Student: An exposed tryptophan stands out at this site, beside a patch of phenylalanines edged by lysines. The target is a cold-shock DNA-binding family protein from Hyphomicrobiales, possibly just one domain.

Target sequence: MNFFCVTITRNVRVCALEKNMTTGTVKWFNGQKGFGFIQPDDGGNDVFVHVSAVERAGLAGLAEGQKVNFELKTDKMRGKVSAENLSLA

Starting minibinder: SSFVELAARNFLREVKNLKKESEIVNKLVDFALRYPKKHRKRILKEFKKGVPKKVIRQLVQTVQFLAELEGGDDDDEDFDFDFDDEEN

Backbone model:
């Protein structure tokens, strides 16, 4: 686990649980099928998001163009990546 | 079997003219999931020949996630696909 504390006080904070949170823009979300993709602001590959993660965040769904904060969840065996811990940005 | 591969190729030709990437991905996912797991790898390989890498990456991730929700007891070995992860 490559966690580093990035901020303490105002500009550096304890990152013990601050993981690799990132911001992205919802590229599209299909509420009927229950999945979509988020384009990270940092660039890189679009990130899969399932409706279960959206519901856990207390959201009714995602709209195309919506900015969100999320955590990347990586399955170490296959490199599967999905969005978790969503919140509106 | 060559029938499954031909069906996938013909379906891809019909949907790749859609304007929205989301519609293409959604229809390809639906097609792939109609088939038993043993055919899905071959279907996805046929789709890979005709779509951009970002489309096939989304498609593979989606099919893998949704297939795991099925909870099947067959072997769970994921197929190796070129995810093209070296662009970091």
């Amino acid at each position: 686990m490559n966690f580093f504390c990035v901020t303490i006080t105002r500009n550096v904070r304890v990152c013990a649980l601050e993981k690799n949170m990132t911001t992205g823009t919802v590229k599209w979300f299909n509420g009927q099928k229950g999945f979509g993709f988020i384009q990270p602001d940092d660039g890189g590959n679009d990130v899969f998001v399932h409706v279960s993660a959206v519901e856990r965040a207390g959201l009714a769904g995602l709209a195309e163009g919506q900015k969100v904060n999320f955590e990347l969840k990586t399955d170490k065996m296959r490199g599967k990546v999905s969005a978790e811990n969503l919140s509106l940005a | 079997s060559s029938f499954v591969e031909l069906a996938a190729r013909n379906f891809l030709r019909e949907v790749k003219n859609l304007k929205k990437e989301s519609e293409i991905v959604n229809k390809l996912v639906d097609f792939a999931l109609r088939y038993p797991k043993k055919h899905r790898k071959r279907i996805l390989k046929e789709f890979k020949k005709g779509v951009p890498k970002k489309v096939i990456r989304q498609l593979v991730q989606t099919v893998q996630f949704l297939a795991e929700l099925e909870g099947g007891d067959d072997d769970d070995e994921d197929f190796d696909f070129d995810f093209d992860d070296e662009e970091n």

How do they meet?

Tutor: Binder helix 2 lies against the target's Trp28, Asn30 and Lys33, and helix 4 crosses its Phe35, Phe37, Phe48 and His50. All structures and outcomes here are computed, not measured. Each round alters the template, the best binder so far. Substituted residues are always the binder's, and the partners they touch are the target's.

Student: What comes of glutamate 21 to valine, asparagine 26 to threonine and glutamine 64 to aspartate?

Tutor: Glu21 forms a salt bridge with Lys27, Asn26 touches Trp28 and Lys33 and hydrogen-bonds to Asn30, and Gln64 grazes Lys80. The model finds binding about as likely, so the template stays. Val21 has no steady partner and Thr26 keeps only Lys33, while Asp64 meets Lys80, perhaps offsetting those losses.

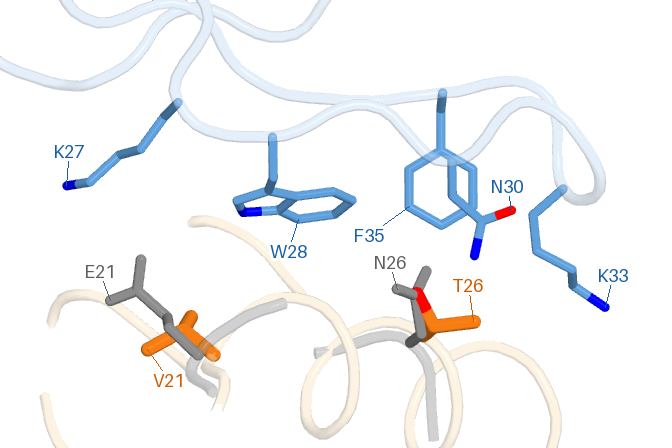
Asparagine 26 to threonine and glutamate 21 to valine near Lys27, Trp28 and Lys33, with old side chains gray, new ones orange and target residues blue. Here and below, any dashes link polar atoms that lie close in one sampled model; the text counts only contacts that most of the models share.

Student: And leucine 6 to methionine?

Tutor: Leu6, in helix 1, has no steady partner. The predicted chance of binding hardly moves, and Met6 also stays clear of the target.

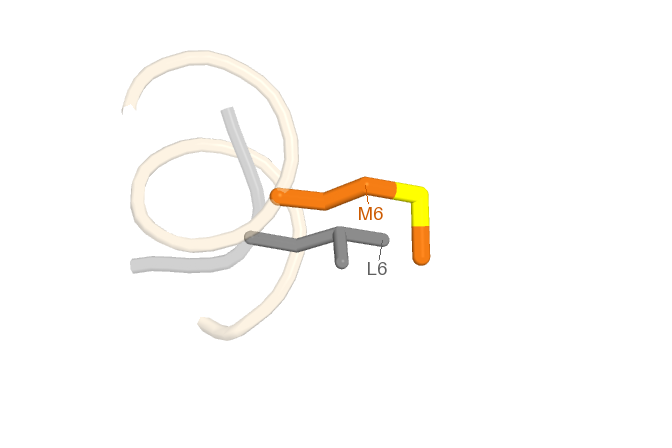
Leucine 6 to methionine, with no target residue nearby.

Student: What about asparagine 26 to valine with glutamine 58 to leucine?

Tutor: Asn26 hydrogen-bonds to Asn30, while Gln58, in helix 4, rests on Phe37 and hydrogen-bonds to Asp46. By the model, this design is more likely to bind, and it becomes the template. Val26 touches Asn30, Lys33 and Phe35, and Leu58 touches Phe37 and Asp46. Binder Lys54 also no longer crowds the like-charged Lys27. Nonpolar cover for the rings may outweigh the hydrogen bonds, though neither substitution can claim the credit alone.

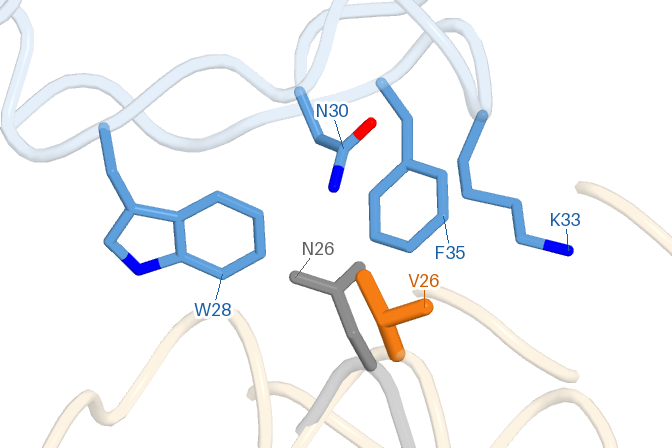
Asparagine 26 to valine beside Trp28, Asn30, Lys33 and Phe35.

Student: Lysine 38 to arginine, glutamine 64 to glutamate and glutamate 87 to asparagine?

Tutor: Only Gln64 has a steady partner, Lys80. Binding is about equally likely in the model. Glu64 just brushes Lys80, binder Glu68 loses its bridge to Arg78, and the other substitutions stay off the interface.

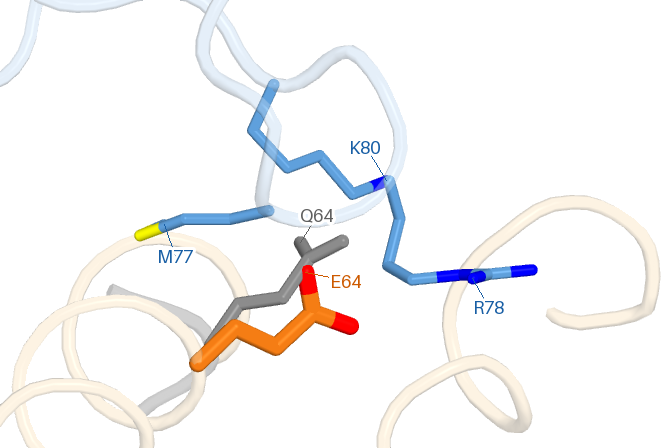
Glutamine 64 to glutamate near Met77, Arg78 and Lys80.

Student: How about serine 22 to phenylalanine, glutamine 64 to tryptophan and glutamate 68 to histidine?

Tutor: Ser22 sits against Trp28, Gln64 against Lys80, and Glu68 pairs with Arg78 and Lys80. The model makes this far less likely to bind, and cannot place it reliably. Added bulk or the lost negative charge could be responsible.

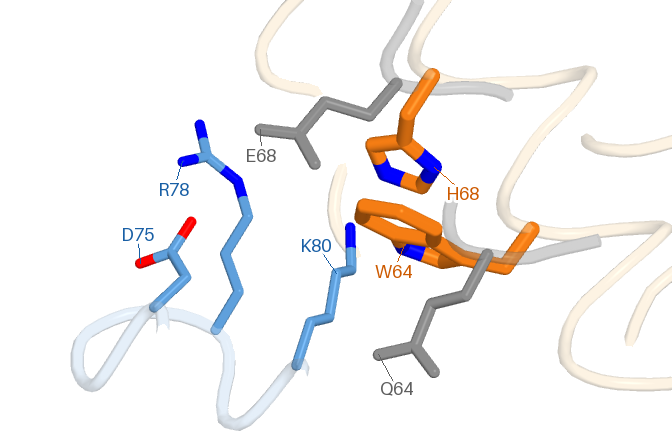
Glutamate 68 to histidine and glutamine 64 to tryptophan, overlaid on the template's pose near Asp75, Arg78 and Lys80.

Student: And the binder's tyrosine 35 to phenylalanine?

Tutor: That loop residue has no lasting target contact. The modelled likelihood of binding stays much the same, and the phenylalanine finds no partner either.

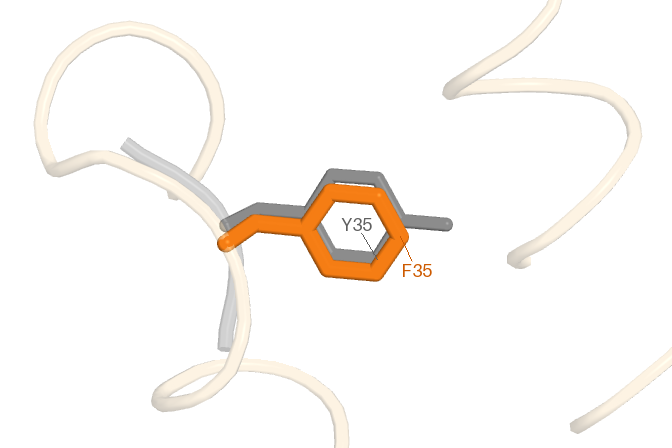
Tyrosine 35 to phenylalanine, with no target residue in range.

Student: Leucine 58 to valine with phenylalanine 65 to glycine?

Tutor: Leu58 touches Phe37 and Asp46, and Phe65 lies on Phe48 and His50. Binding becomes much less likely, by the model. Val58 keeps only Phe37, and Gly65 scarcely reaches Phe48. Both shrink the nonpolar surface, and glycine may also loosen the helix.

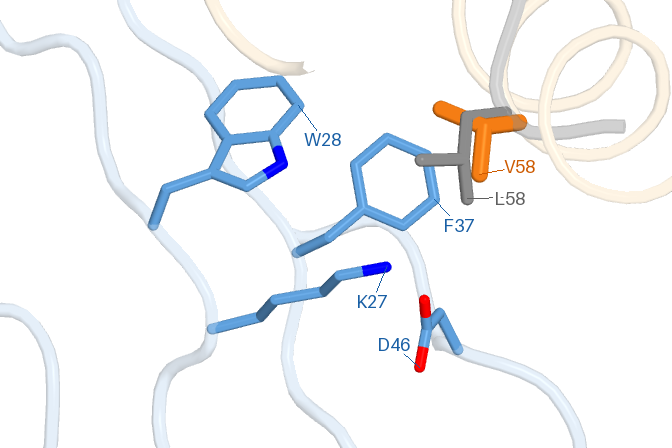
Leucine 58 to valine near Lys27, Trp28, Phe37 and Asp46.

Student: What of valine 25 to phenylalanine, aspartate 30 to methionine and glutamine 64 to asparagine?

Tutor: Val25 leans on Trp28, Asp30 pairs with Lys33, and Gln64 touches Lys80. The variant is predicted to be far less likely to bind, with no dependable placement. Crowding at Trp28 and the missing salt bridge are plausible causes that this round cannot separate.

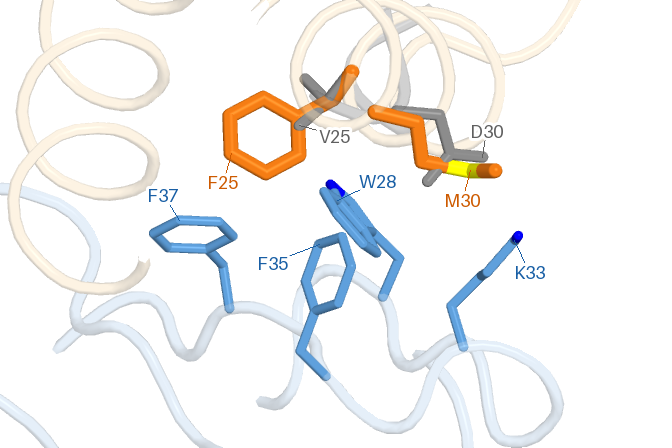
Aspartate 30 to methionine and valine 25 to phenylalanine, overlaid on the template's pose near Trp28, Lys33 and Phe35.

Student: Glutamate 21 to arginine, phenylalanine 65 to tryptophan and glutamate 77 to alanine?

Tutor: Glu21 bridges to Lys27 and hydrogen-bonds to Trp28, Phe65 covers Phe48 and His50, and Glu77 has no partner. The model's likelihood of binding falls sharply. Arg21 loses its partners, Trp65 trades His50 for Lys80 and Ser82, and Ala77 grazes Arg78. Binder Val25 and Val26 lose contacts too, so the reversed charge or larger ring may unseat helix 2.

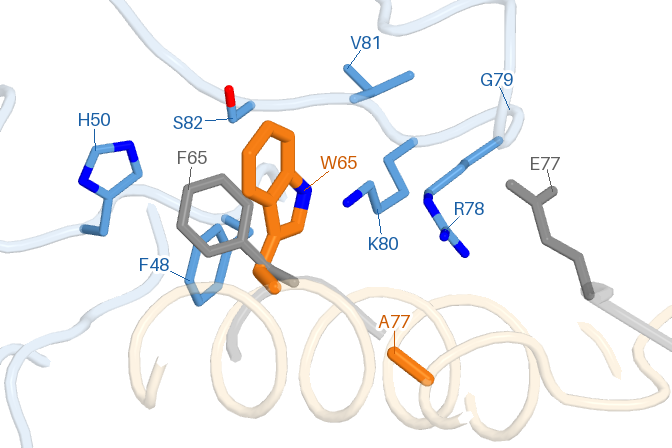
Phenylalanine 65 to tryptophan and glutamate 77 to alanine near Phe48, His50, Arg78 and Lys80.

Student: Leucine 66 to proline?

Tutor: Leu66, in helix 4, rests on Phe35. This is far less likely to bind, by the model, which settles on no trustworthy arrangement. Proline lacks the backbone hydrogen a helix needs and probably distorts this one.

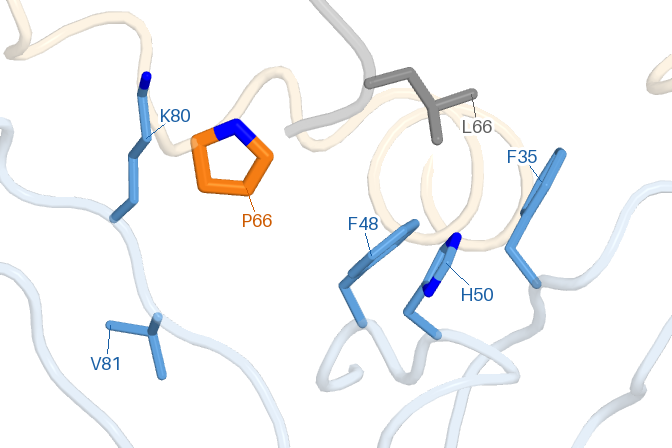
Leucine 66 to proline, overlaid on the template's pose near Phe35, Phe48 and His50.

Student: And leucine 66 to methionine?

Tutor: Again the starting point is leucine against Phe35. The model rates this more likely to bind, making it the new template. Met66 keeps Phe35 and also reaches His50, presumably because its flexible, unbranched chain can fit against both rings.

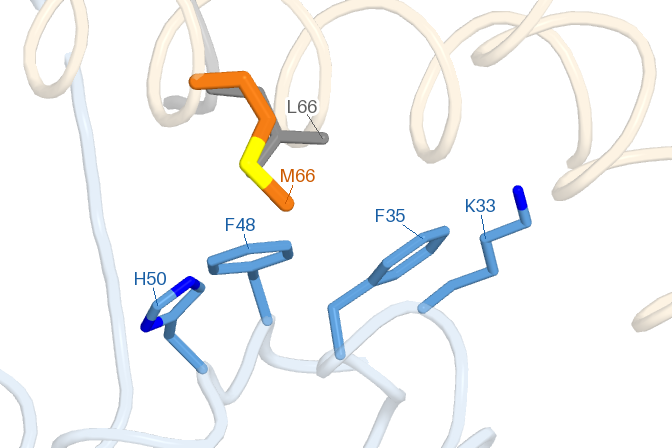
Leucine 66 to methionine near Phe35, Phe48 and His50.

Student: Serine 22 to lysine, valine 29 to alanine and leucine 58 to glutamine?

Tutor: Ser22 touches Trp28, Val29 skims Phe35, and Leu58 sits on Phe37. Predicted binding is much less likely. Lys22 keeps Trp28 and pairs with the target's Glu64, Ala29 loses contact, and Gln58 regains its hydrogen bond to Asp46. Binder Met66 leaves Phe35, so the new polar links may not repay poorer cover of that ring.

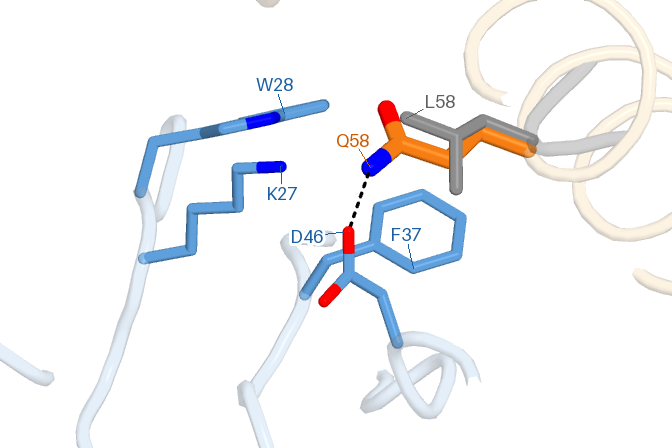
Leucine 58 to glutamine near Lys27, Phe37 and Asp46.

Student: Valine 26 to glutamine with glutamine 61 to asparagine?

Tutor: Val26 touches Trp28, Asn30, Lys33 and Phe35, while Gln61 only brushes Phe37, Asp46, Phe48 and Val81. The pair leaves binding far less likely, by the model. Gln26 loses Asn30 and Phe35, Asn61 hydrogen-bonds to the Val81 backbone, and binder Val25 moves from Trp28 to Phe37. The fit around Trp28 and Phe35 seems to suffer, through either substitution or both.

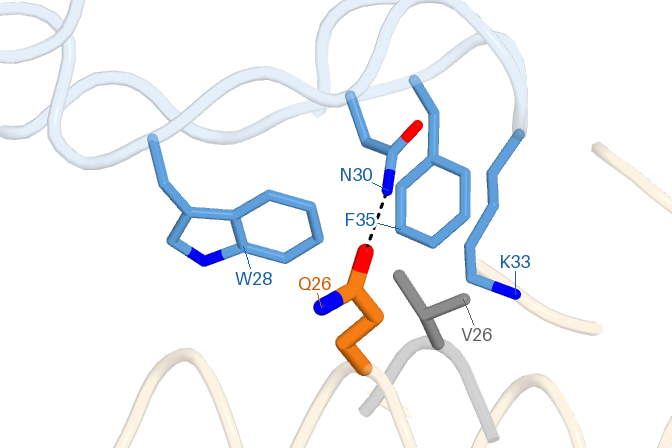
Valine 26 to glutamine beside Trp28, Asn30, Lys33 and Phe35.

Student: Aspartate 80 to serine?

Tutor: This binder loop residue has no steady partner. The model sees essentially the same chance of binding, and Ser80 merely grazes Arg78 and Gly79.

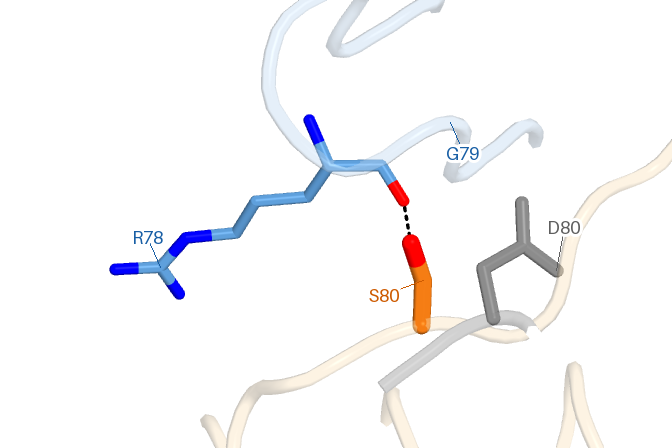
Aspartate 80 to serine near Arg78 and Gly79.

Student: What about aspartate 30 to glutamate?

Tutor: Asp30 forms the salt bridge with Lys33. With glutamate, the design is much less likely to bind, by the model. Glu30 keeps the bridge and also lies against Lys33, so the contacts do not explain the drop.

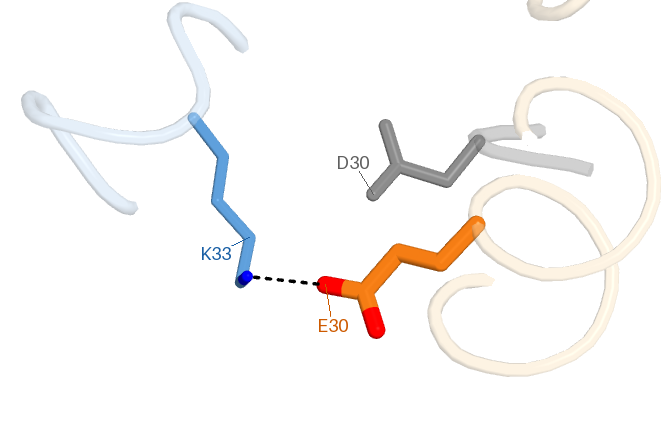
Aspartate 30 to glutamate beside Lys33.

Student: And serine 22 to lysine alone?

Tutor: Ser22 sits against Trp28. The model judges binding less likely. Lys22 keeps Trp28 and again pairs with the target's Glu64, but binder Glu21 loses its hydrogen bond to Trp28, and Val26 leaves Phe35. The long chain may displace its neighbors. The drop is smaller than when substitutions at 29 and 58 accompany it, suggesting that one or both add harm.

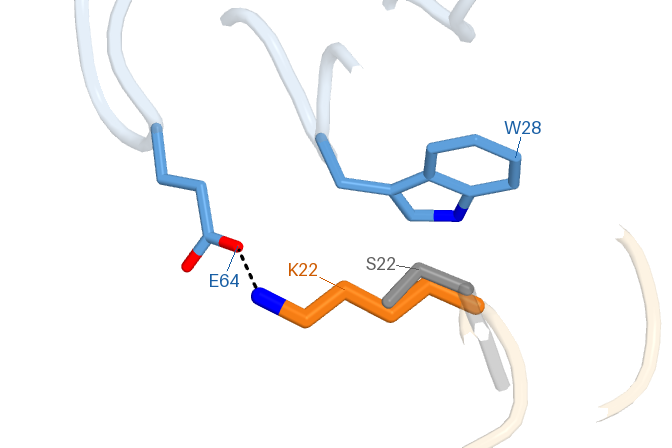
Serine 22 to lysine near the target's Trp28 and Glu64.

Student: Glutamate 21 to glutamine, aspartate 30 to asparagine and phenylalanine 65 to alanine?

Tutor: The acids pair with Lys27 and Lys33, and Phe65 covers Phe48 and His50. In the model, binding is far less likely. Gln21 only grazes Asn45 and Asp46, the binder's new asparagine hydrogen-bonds to Lys33, and Ala65 keeps just Phe48. The binder shifts, taking Ser22 and Val25 off Trp28, perhaps because the charges and ring together hold it in position.

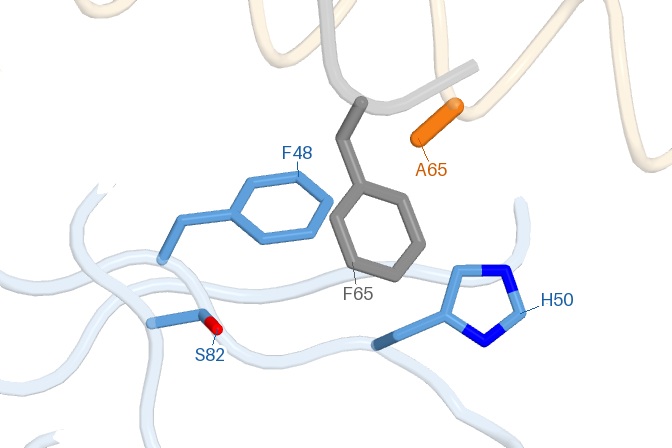
Phenylalanine 65 to alanine near Phe48, His50 and Ser82.

Student: Methionine 66 to glutamate with aspartate 80 to serine?

Tutor: Met66 touches Phe35 and His50, and Asp80 has no partner. The modelled chance of binding drops steeply. Glu66 hydrogen-bonds to His50 but abandons Phe35, and Ser80 stays free. Since the serine alone is neutral, the likely cause is a charge placed among the rings.

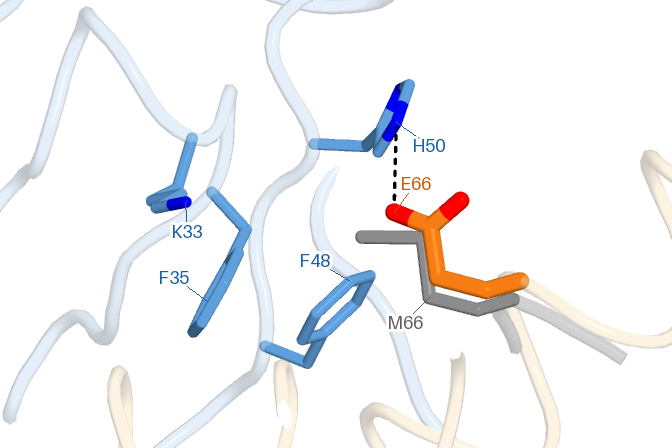
Methionine 66 to glutamate near Phe35, Phe48 and His50.

Student: Leucine 58 to methionine, phenylalanine 65 to tyrosine and glutamate 68 to aspartate?

Tutor: Leu58 touches Phe37, Phe65 covers Phe48 and His50, and Glu68 pairs with Arg78 and Lys80 but lies near the like-charged Asp75. This combination is more likely to bind, by the model, and becomes the template. Met58 extends to Lys27 and Asp46 while keeping Phe37, Tyr65 keeps both rings, and Asp68 pairs only with Lys80, clear of Asp75. Wider packing or reduced repulsion could each contribute.

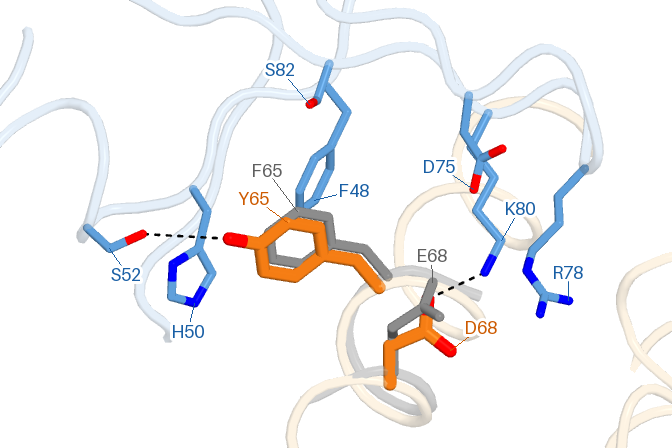
Phenylalanine 65 to tyrosine and glutamate 68 to aspartate near Phe48, His50, Asp75 and Lys80.

Student: Which design is best overall?

Tutor: That one, carrying Val26, Met58, Tyr65, Met66 and Asp68. The model finds it far more likely to bind than the start, and is confident in its interface.

Final sequence: SSFVELAARNFLREVKNLKKESEIVVKLVDFALRYPKKHRKRILKEFKKGVPKKVIRMLVQTVQYMADLEGGDDDDEDFDFDFDDEEN

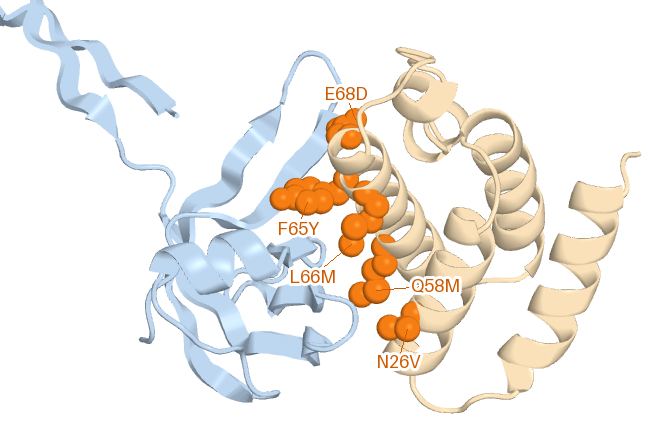
The final complex, with the target pale blue, the binder pale orange and side chains that differ from the start as orange spheres.

Student: So what does this target want?

Tutor: The predictions favor nonpolar cover for its aromatic patch, with acids facing the surrounding lysines. On binder helix 2, that means a small Ser22 against Trp28, and valines at 25, 26 and 29 over Trp28 and Phe35. On helix 4, it means Met58 on Phe37, phenylalanine or tyrosine at 65 on Phe48 and His50, and Met66 spanning Phe35 and His50. At the rim, Glu21 meets Lys27, Asp30 meets Lys33, and Asp68 meets Lys80, although Glu21 can be lost in one combination without predicted cost.

The predictions disfavor proline or glutamate at 66, lysine at 22 and even glutamate at 30. Glycine, alanine and tryptophan at 65 look unfavorable too, but appear only alongside other substitutions. An added hydrogen bond or salt bridge does not seem worth uncovering the target's rings.